# Reshaping a minibinder for a bacterial GNAT protein

Our target was a bacterial protein of the GNAT family, or possibly one domain of it. The site took in its N-terminal strand, a neighbouring helix and its C-terminal tail.

Target sequence: MLTLTPSTPQDLPHILAAEAADDTAPFILPWPREQHLAAMADPDCAHWAIRQADTGAWLGFVMLFGLNSPHRAIELRRIVCAQKGAGLGRAALQAVMAQAFGPLNAHRLWLDVKTNNARAYHLYRAVGFIEEGVLRDCLREGDGFASLRVMSLLERDPAAQPFRLSC

Starting minibinder, 74 residues: GDDDYEDITLFFIKEKNRIIAYLYFLEKDENLPSLYIINLDEKEFKEFLKEIKKLSPKEIVEYFKKYGKKYNLN

Folding the sequences together gives this model.
């Protein structure tokens, strides 16, 4: 069972360590401390800690961008789980969907994921994200390039509809 | 029966003055998932966690159906 709560600067050691972890670092570009702090202070961004509900233990973090988009299109910029169980990732994504389609009033929640990140791709598909396409060789990585899948969920989609607030 | 619930997920959103418990699940043979919520204060949340850990997935769904609010658009 997890809780989402706003990140604080005291979470930074956990955030930086999780981005550097062997099972995370191949799939994301780590941010410096100052960039995370800027995101925590930005009203167009949400930076949330994932915590174990009964102990308060830090389990990961989430970042959303574009909270004030005139197009009501919110980006799930980053979701990092320190425990790589399917149950935690699914619950964290559904908690994000609840915030996005509820109080944040998103029409569209979207993300990109490296094409070599099969675990994340399958998880996004399982919670109802739909692939829109592949950005070919859009990232430089060492001596080569990486591609990104773009995926989205719309407020009218079956997986999102329960999270829309009435009135 | 009791195995009619698939992909049940329980999570919490902590706000300044309350915690919102969310139960998200898809009943077998249903096209749309269901969402139930329960609003809790800090005291109720601690007791809720103790009690919910003793419950099966079916009992959790029944608890939310009895004490929670359902949100749907149709």
């Amino acid at each position: 069972m997890l809780t989402l709560t706003p990140s604080t600067p005291q979470d930074l050691p956990h955030i930086l360590a999780a981005e550097a972890a062997d099972d995370t670092a191949p799939f994301i570009l780590p941010w410096p401390r100052e960039q995370h702090l800027a995101a925590m202070a930005d009203p167009d961004c949400a930076h949330w800690a994932i915590r174990q509900a009964d102990t308060g233990a830090w389990l990961g973090f989430v970042m959303l961008f574009g909270l004030n988009s005139p197009h009501r299109a919110i980006e799930l910029r980053r979701i990092v789980c320190a425990q790589k169980g399917a149950g935690l990732g699914r619950a964290a994504l559904q908690a994000v969907m609840a915030q996005a389609f509820g109080p944040l009033n998103a029409h569209r929640l979207w993300l990109d994921v490296k094409t070599n990140n099969a675990r994340a791709y399958h998880l996004y598909r399982a919670v109802g994200f739909i692939e829109e396409g592949v950005l070919r060789d859009c990232l430089r990585e060492g001596d080569g390039f990486a591609s990104l899948r773009v995926m989205s969920l719309l407020e009218r989609d079956p997986a999102a509809q329960p999270f829309r607030l009435s009135c | 029966g009791d195995d009619d619930y698939e992909d049940i997920t329980l999570f919490f959103i902590k706000e300044k003055n309350r915690i919102i418990a969310y139960l998200y699940f898809l009943e077998k043979d249903e096209n749309l998932p269901s969402l139930y919520i329960i609003n809790l204060d800090e005291k109720e949340f601690k007791e809720f966690l103790k009690e919910i850990k003793k419950l099966s997935p079916k009992e959790i769904v029944e608890y939310f159906k009895k004490y929670g609010k359902k949100y749907n658009l149709n």

Nothing here was measured: the structures and the binding effects were all computational predictions. In each round, a script made a pair of substitutions in the working design, the best binder up to that point.

## Round 1

We begin with p.Phe12Pro and p.Leu35Glu. The binder's Phe12 lay against target Met1, Thr3 and Ala53, its backbone hydrogen-bonded to target Leu2 and Leu4. Its Leu35 rested on target Pro162 and Phe163.

The predicted effect was strongly negative, and no reliable pose emerged. Proline has no backbone NH and may have broken the strand pairing, while glutamate put charge against a nonpolar patch.

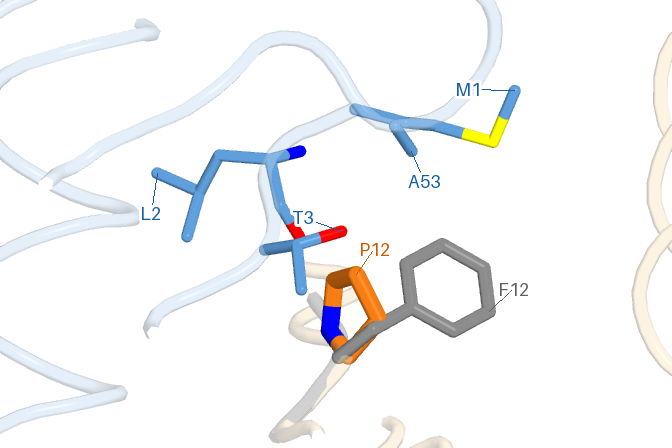
Here is p.Phe12Pro, overlaid on the earlier pose, near Met1, Leu2, Thr3 and Ala53, with the old side chain gray, the new orange and target residues blue. Each close-up shows one of several predicted models, with close polar atoms joined by dashes; a bond that most other predictions lack is treated as absent in the text.

## Round 2

Next came p.Tyr22Arg and p.Leu49Asp. The binder's Tyr22 covered target Ala98, and its helical Leu49 touched target Met1, Ala53 and Asp54.

The modelled interaction became much weaker, with no dependable placement. Both substitutions traded packing surface for charge, and the aspartate may also have repelled the target's Asp54.

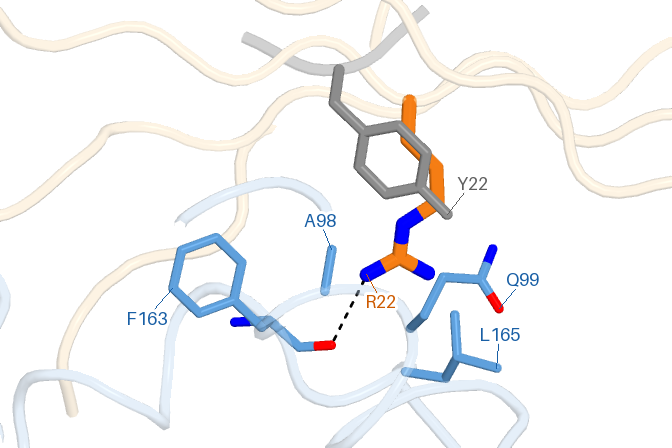
The substitution p.Tyr22Arg appears with target Ala98, Gln99, Phe163 and Leu165.

## Round 3

This round paired p.Leu26Asn with p.Phe45Lys. On the binder, Leu26 had no consistent target contact, while Phe45 leaned from the helix onto target Ala53.

The predicted effect was negative, and the pose was uncertain. Lysine may have been a poor partner for alanine's methyl group, or either substitution may have unsettled the binder's own fold.

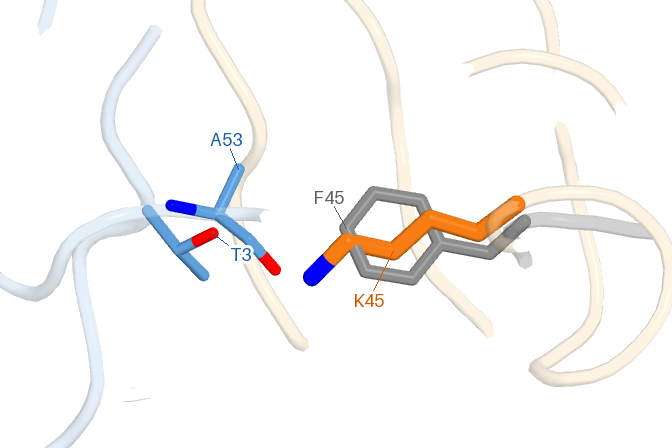
Overlaid on the earlier pose, p.Phe45Lys is shown beside target Thr3 and Ala53.

## Round 4

Now consider p.Ile13Leu and p.Leu35Met. Ile13, in the binder's first strand, touched target Leu4 and Gln99, and Leu35 met target Pro162 and Phe163.

The modelled interaction weakened sharply, leaving no trustworthy pose. Both replacements were hydrophobic, so side-chain shape probably mattered at one or both positions.

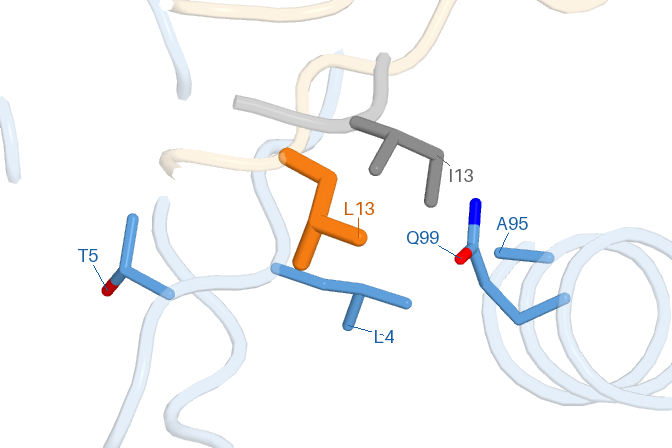
This view shows p.Ile13Leu among target Leu4, Thr5, Ala95 and Gln99.

## Round 5

The substitutions p.Phe12Val and p.Ile13His fell side by side. The binder's Phe12 had covered target Met1, Thr3 and Ala53, and its Ile13 target Leu4 and Gln99.

A large negative effect was predicted, without a settled pose. Valine could still pair as a strand, so the likelier causes were the missing aromatic ring or a polar histidine beside the target's Leu4.

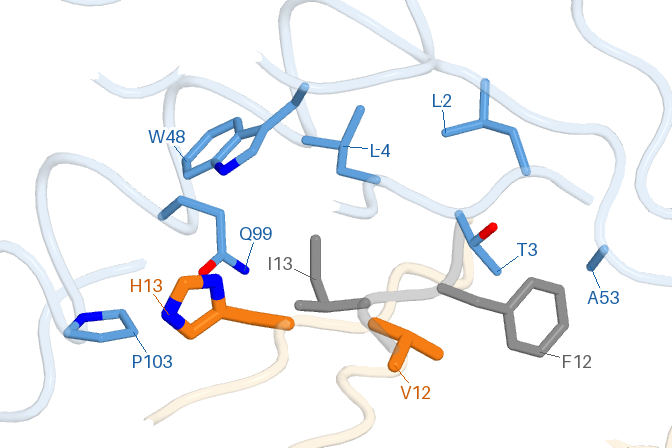
Both p.Phe12Val and p.Ile13His are drawn, with target residues including Leu2, Thr3, Leu4, Ala53 and Gln99.

## Round 6

With p.Asn39Gly and p.Leu73Met, we come to the binder's third strand and tail. Neither original residue touched the target consistently.

The modelled interaction got stronger, and this became the working design. Gly39 made no steady contact, Met73 only grazed target Ser166, and the binder's Lys14 gained a backbone hydrogen bond to target Thr5. The benefit may have been indirect, and neither substitution could be credited alone.

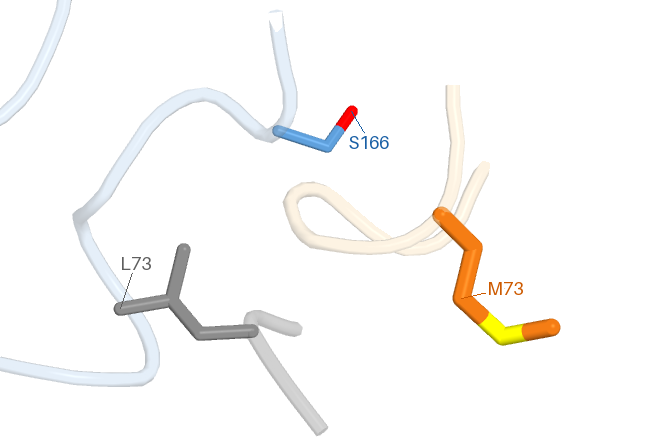
Here p.Leu73Met appears near target Ser166, with the old binder overlaid on the new pose.

## Round 7

Then came p.Tyr24Phe and p.Asn72Glu. The binder's Tyr24 sat against target Gln94 and Phe163, while its Asn72 brushed target Pro162, Arg164 and Ser166.

The predicted effect was strongly negative, and the binder could not be placed reliably. Phenylalanine kept the ring, so the lost hydroxyl or the new charge at position 72 may have been responsible.

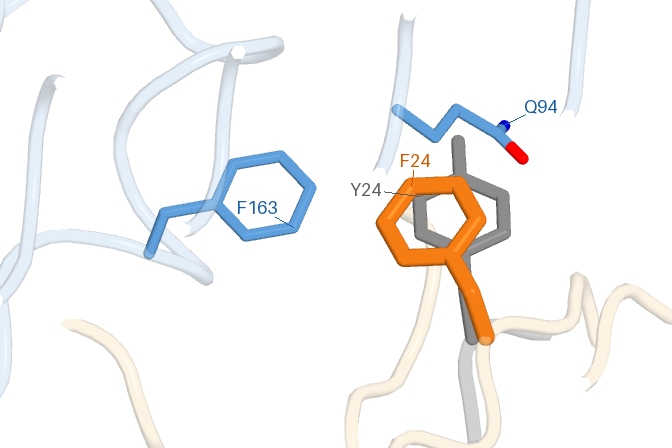
The substitution p.Tyr24Phe is shown with target Gln94 and Phe163.

## Round 8

Take p.Ile13Val and p.Pro33Glu. The binder's Ile13 spanned target Leu4 and Gln99, and its loop residue Pro33 lay on target Pro162.

The modelled interaction was far weaker. Val13 still reached target Gln99 but not Leu4, and Glu33 left Pro162, merely skimming target Arg90. The binder also lost Thr9's hydrogen bond to target Gln94, along with Lys14's packing on target Thr3 and bond to Thr5. A shorter side chain may have loosened the strand, although losing the proline could also have contributed.

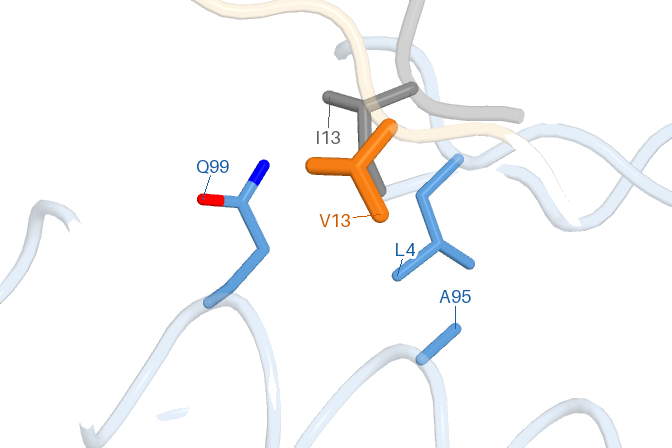
Target Leu4, Ala95 and Gln99 surround p.Ile13Val.

## Round 9

This pair was p.Leu10Phe and p.Tyr24His. The binder's Leu10 touched target Met1, and its Tyr24 touched target Gln94 and Phe163.

The predicted effect was heavily negative, with no credible pose. Phenylalanine may have crowded the target's Met1, and histidine, like phenylalanine earlier, may have lacked tyrosine's reach at position 24.

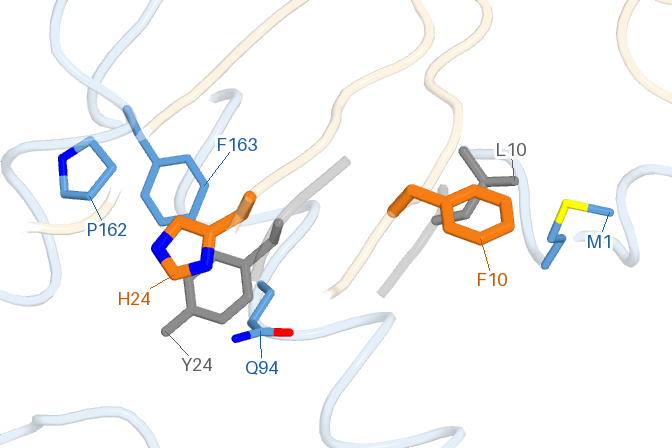
Here p.Tyr24His and p.Leu10Phe appear with target Met1, Gln94, Pro162 and Phe163.

## Round 10

We turn to p.Asp7Glu and p.Leu32Glu. The binder's Asp7 formed a salt bridge with target Arg90, and its Leu32 rested on target Pro158.

The predicted effect was positive, and both were carried forward. Glu7 kept the salt bridge, packed against that arginine and hydrogen-bonded to target Gln94. Glu32 had no steady contact, and the binder's Lys53 stopped packing on target Asp54. Glutamate's extra methylene plausibly gave position 7 useful reach, though that substitution was never tested alone.

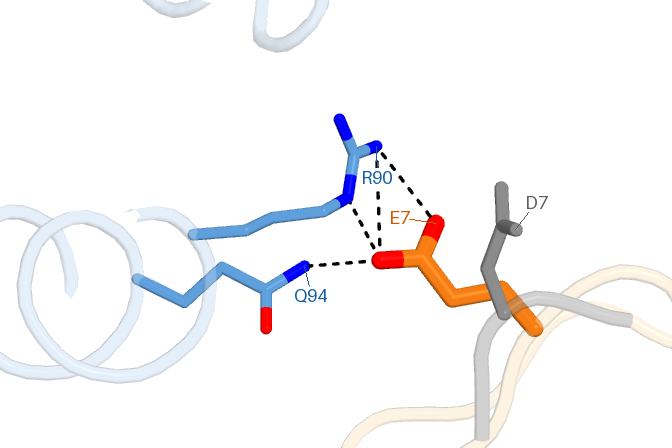
This view shows p.Asp7Glu beside target Arg90 and Gln94.

## Round 11

Next were p.Ile52Val and p.Met73Glu. The binder's Ile52 touched target Met1, and its Met73 by now made a backbone hydrogen bond to target Ser166.

The modelled interaction strengthened, giving a new working design. Both contacts persisted, and the binder's Tyr71 gained a hydrogen bond to the backbone of target Ala98. Perhaps the binder had settled differently, but the contacts at the substituted positions did not explain the gain.

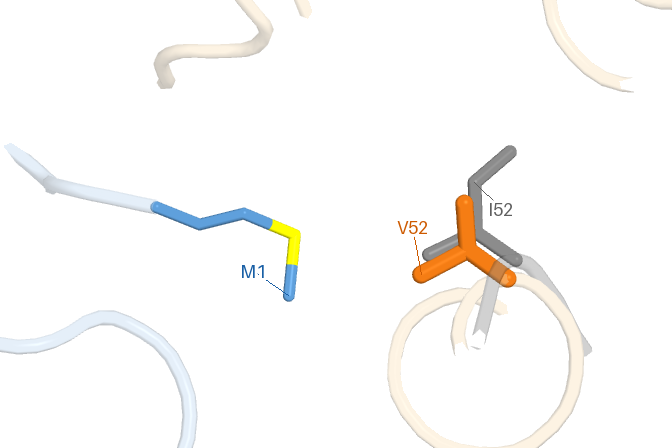
The substitution p.Ile52Val is drawn with target Met1.

## Round 12

The substitutions p.Val52Ile and p.Glu73Leu restored two starting residues. The binder's Val52 had touched target Met1, and its Glu73 had bonded to target Ser166 through the backbone.

Here the predicted effect was negative. Both contacts survived, but the binder's Leu49 lost its packing on target Asp54. The larger isoleucine may have nudged the helix, or leucine may have suited the tail less well.

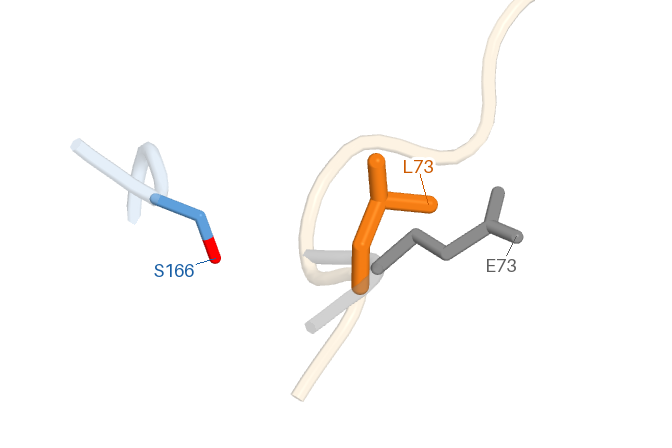
Here p.Glu73Leu appears next to target Ser166.

## Round 13

Now take p.Tyr5Phe and p.Tyr71Leu. The binder's Tyr5 had no regular target contact. Its Tyr71 lay against target Gly102, Phe163, Arg164 and Leu165, and hydrogen-bonded to the backbones of target Ala98 and Ser166.

The modelled interaction was essentially unchanged, so the working design stayed. Phe5 remained out of steady contact, and Leu71 retained only target Leu165. Tyrosine's many contacts apparently contributed less than they suggested.

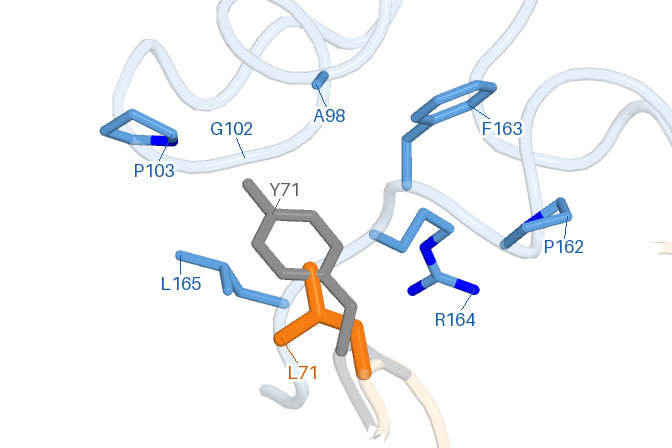
Around p.Tyr71Leu are target residues including Ala98, Gly102, Phe163, Arg164 and Leu165.

## Round 14

This round combined p.Leu10Tyr with p.Phe45Lys. The binder's Leu10 packed against target Met1, while its Phe45 now only brushed target Thr3 and Ala53.

The modelled interaction got much weaker, and no reliable pose was found. As before, a ring at position 10 may have been too bulky, and Phe45 may have supported the binder's fold.

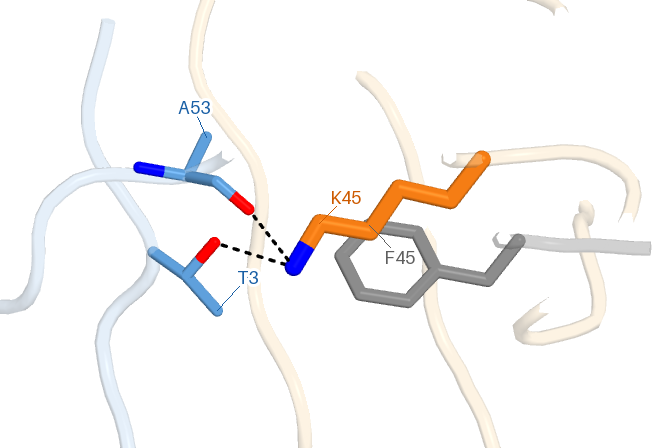
The substitution p.Phe45Lys is shown with target Thr3 and Ala53.

## Round 15

Here we have p.Leu49Ile and p.Glu73Lys. The binder's Leu49 touched target Met1, Ala53 and Asp54, and its Glu73 made the backbone bond to target Ser166.

The predicted effect was neutral, and neither was kept. Ile49 held target Met1 and Asp54, while Lys73 just grazed Ser166. The binder's Thr9, Phe45 and Lys53 gained packing on target Gln94, Ala53 and Met1, respectively, perhaps offsetting the losses. Position 49 apparently accepted another branched hydrophobe, and position 73 did not seem to require an acid.

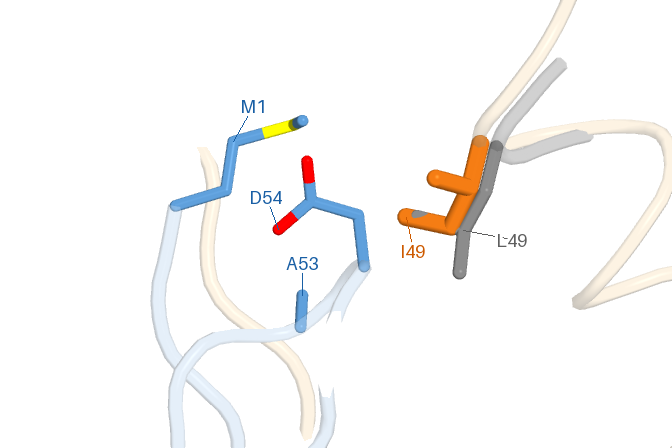
This view shows p.Leu49Ile with target Met1, Ala53 and Asp54.

## What this target wants

The best design came from round 11 and carried p.Asp7Glu, p.Leu32Glu, p.Asn39Gly, p.Ile52Val and p.Leu73Glu. Its modelled interaction was far stronger than the starting design's, and its interface was predicted with confidence.

Final sequence: GDDDYEEITLFFIKEKNRIIAYLYFLEKDENEPSLYIIGLDEKEFKEFLKEVKKLSPKEIVEYFKKYGKKYNEN

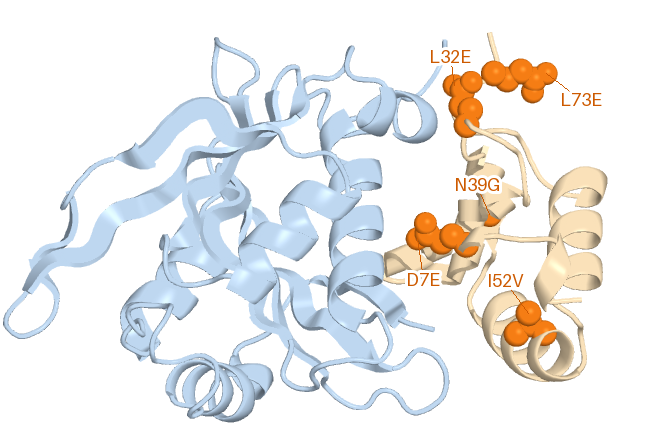
The final complex shows the target in pale blue, the binder in pale orange and side chains that differ from the start as orange spheres.

Because substitutions came in pairs, lessons about single positions remained inferences. The predictions favored a binder strand paired with the target's N-terminal strand through Phe12 and Lys14, with Ile13 reaching target Leu4 and the aromatic Phe11 lying on target Leu2, Gln94, Ala95 and Ala98. They also favored a long acidic side chain at binder position 7, facing target Arg90 and Gln94.

Around target Met1, they favored aliphatic binder residues: Leu10, leucine or isoleucine at 49, and Val52. The binder's Tyr22 and Tyr24 covered the target's helix, and its Pro33 and Leu35 met the target's tail, while binder positions 71 and 73 were more forgiving.

What the predictions disfavored was replacing Phe12, Ile13, Tyr24 or Leu35, even with similar residues, putting a ring at position 10, or introducing charge at binder positions 22, 33, 35, 45, 49 or 72.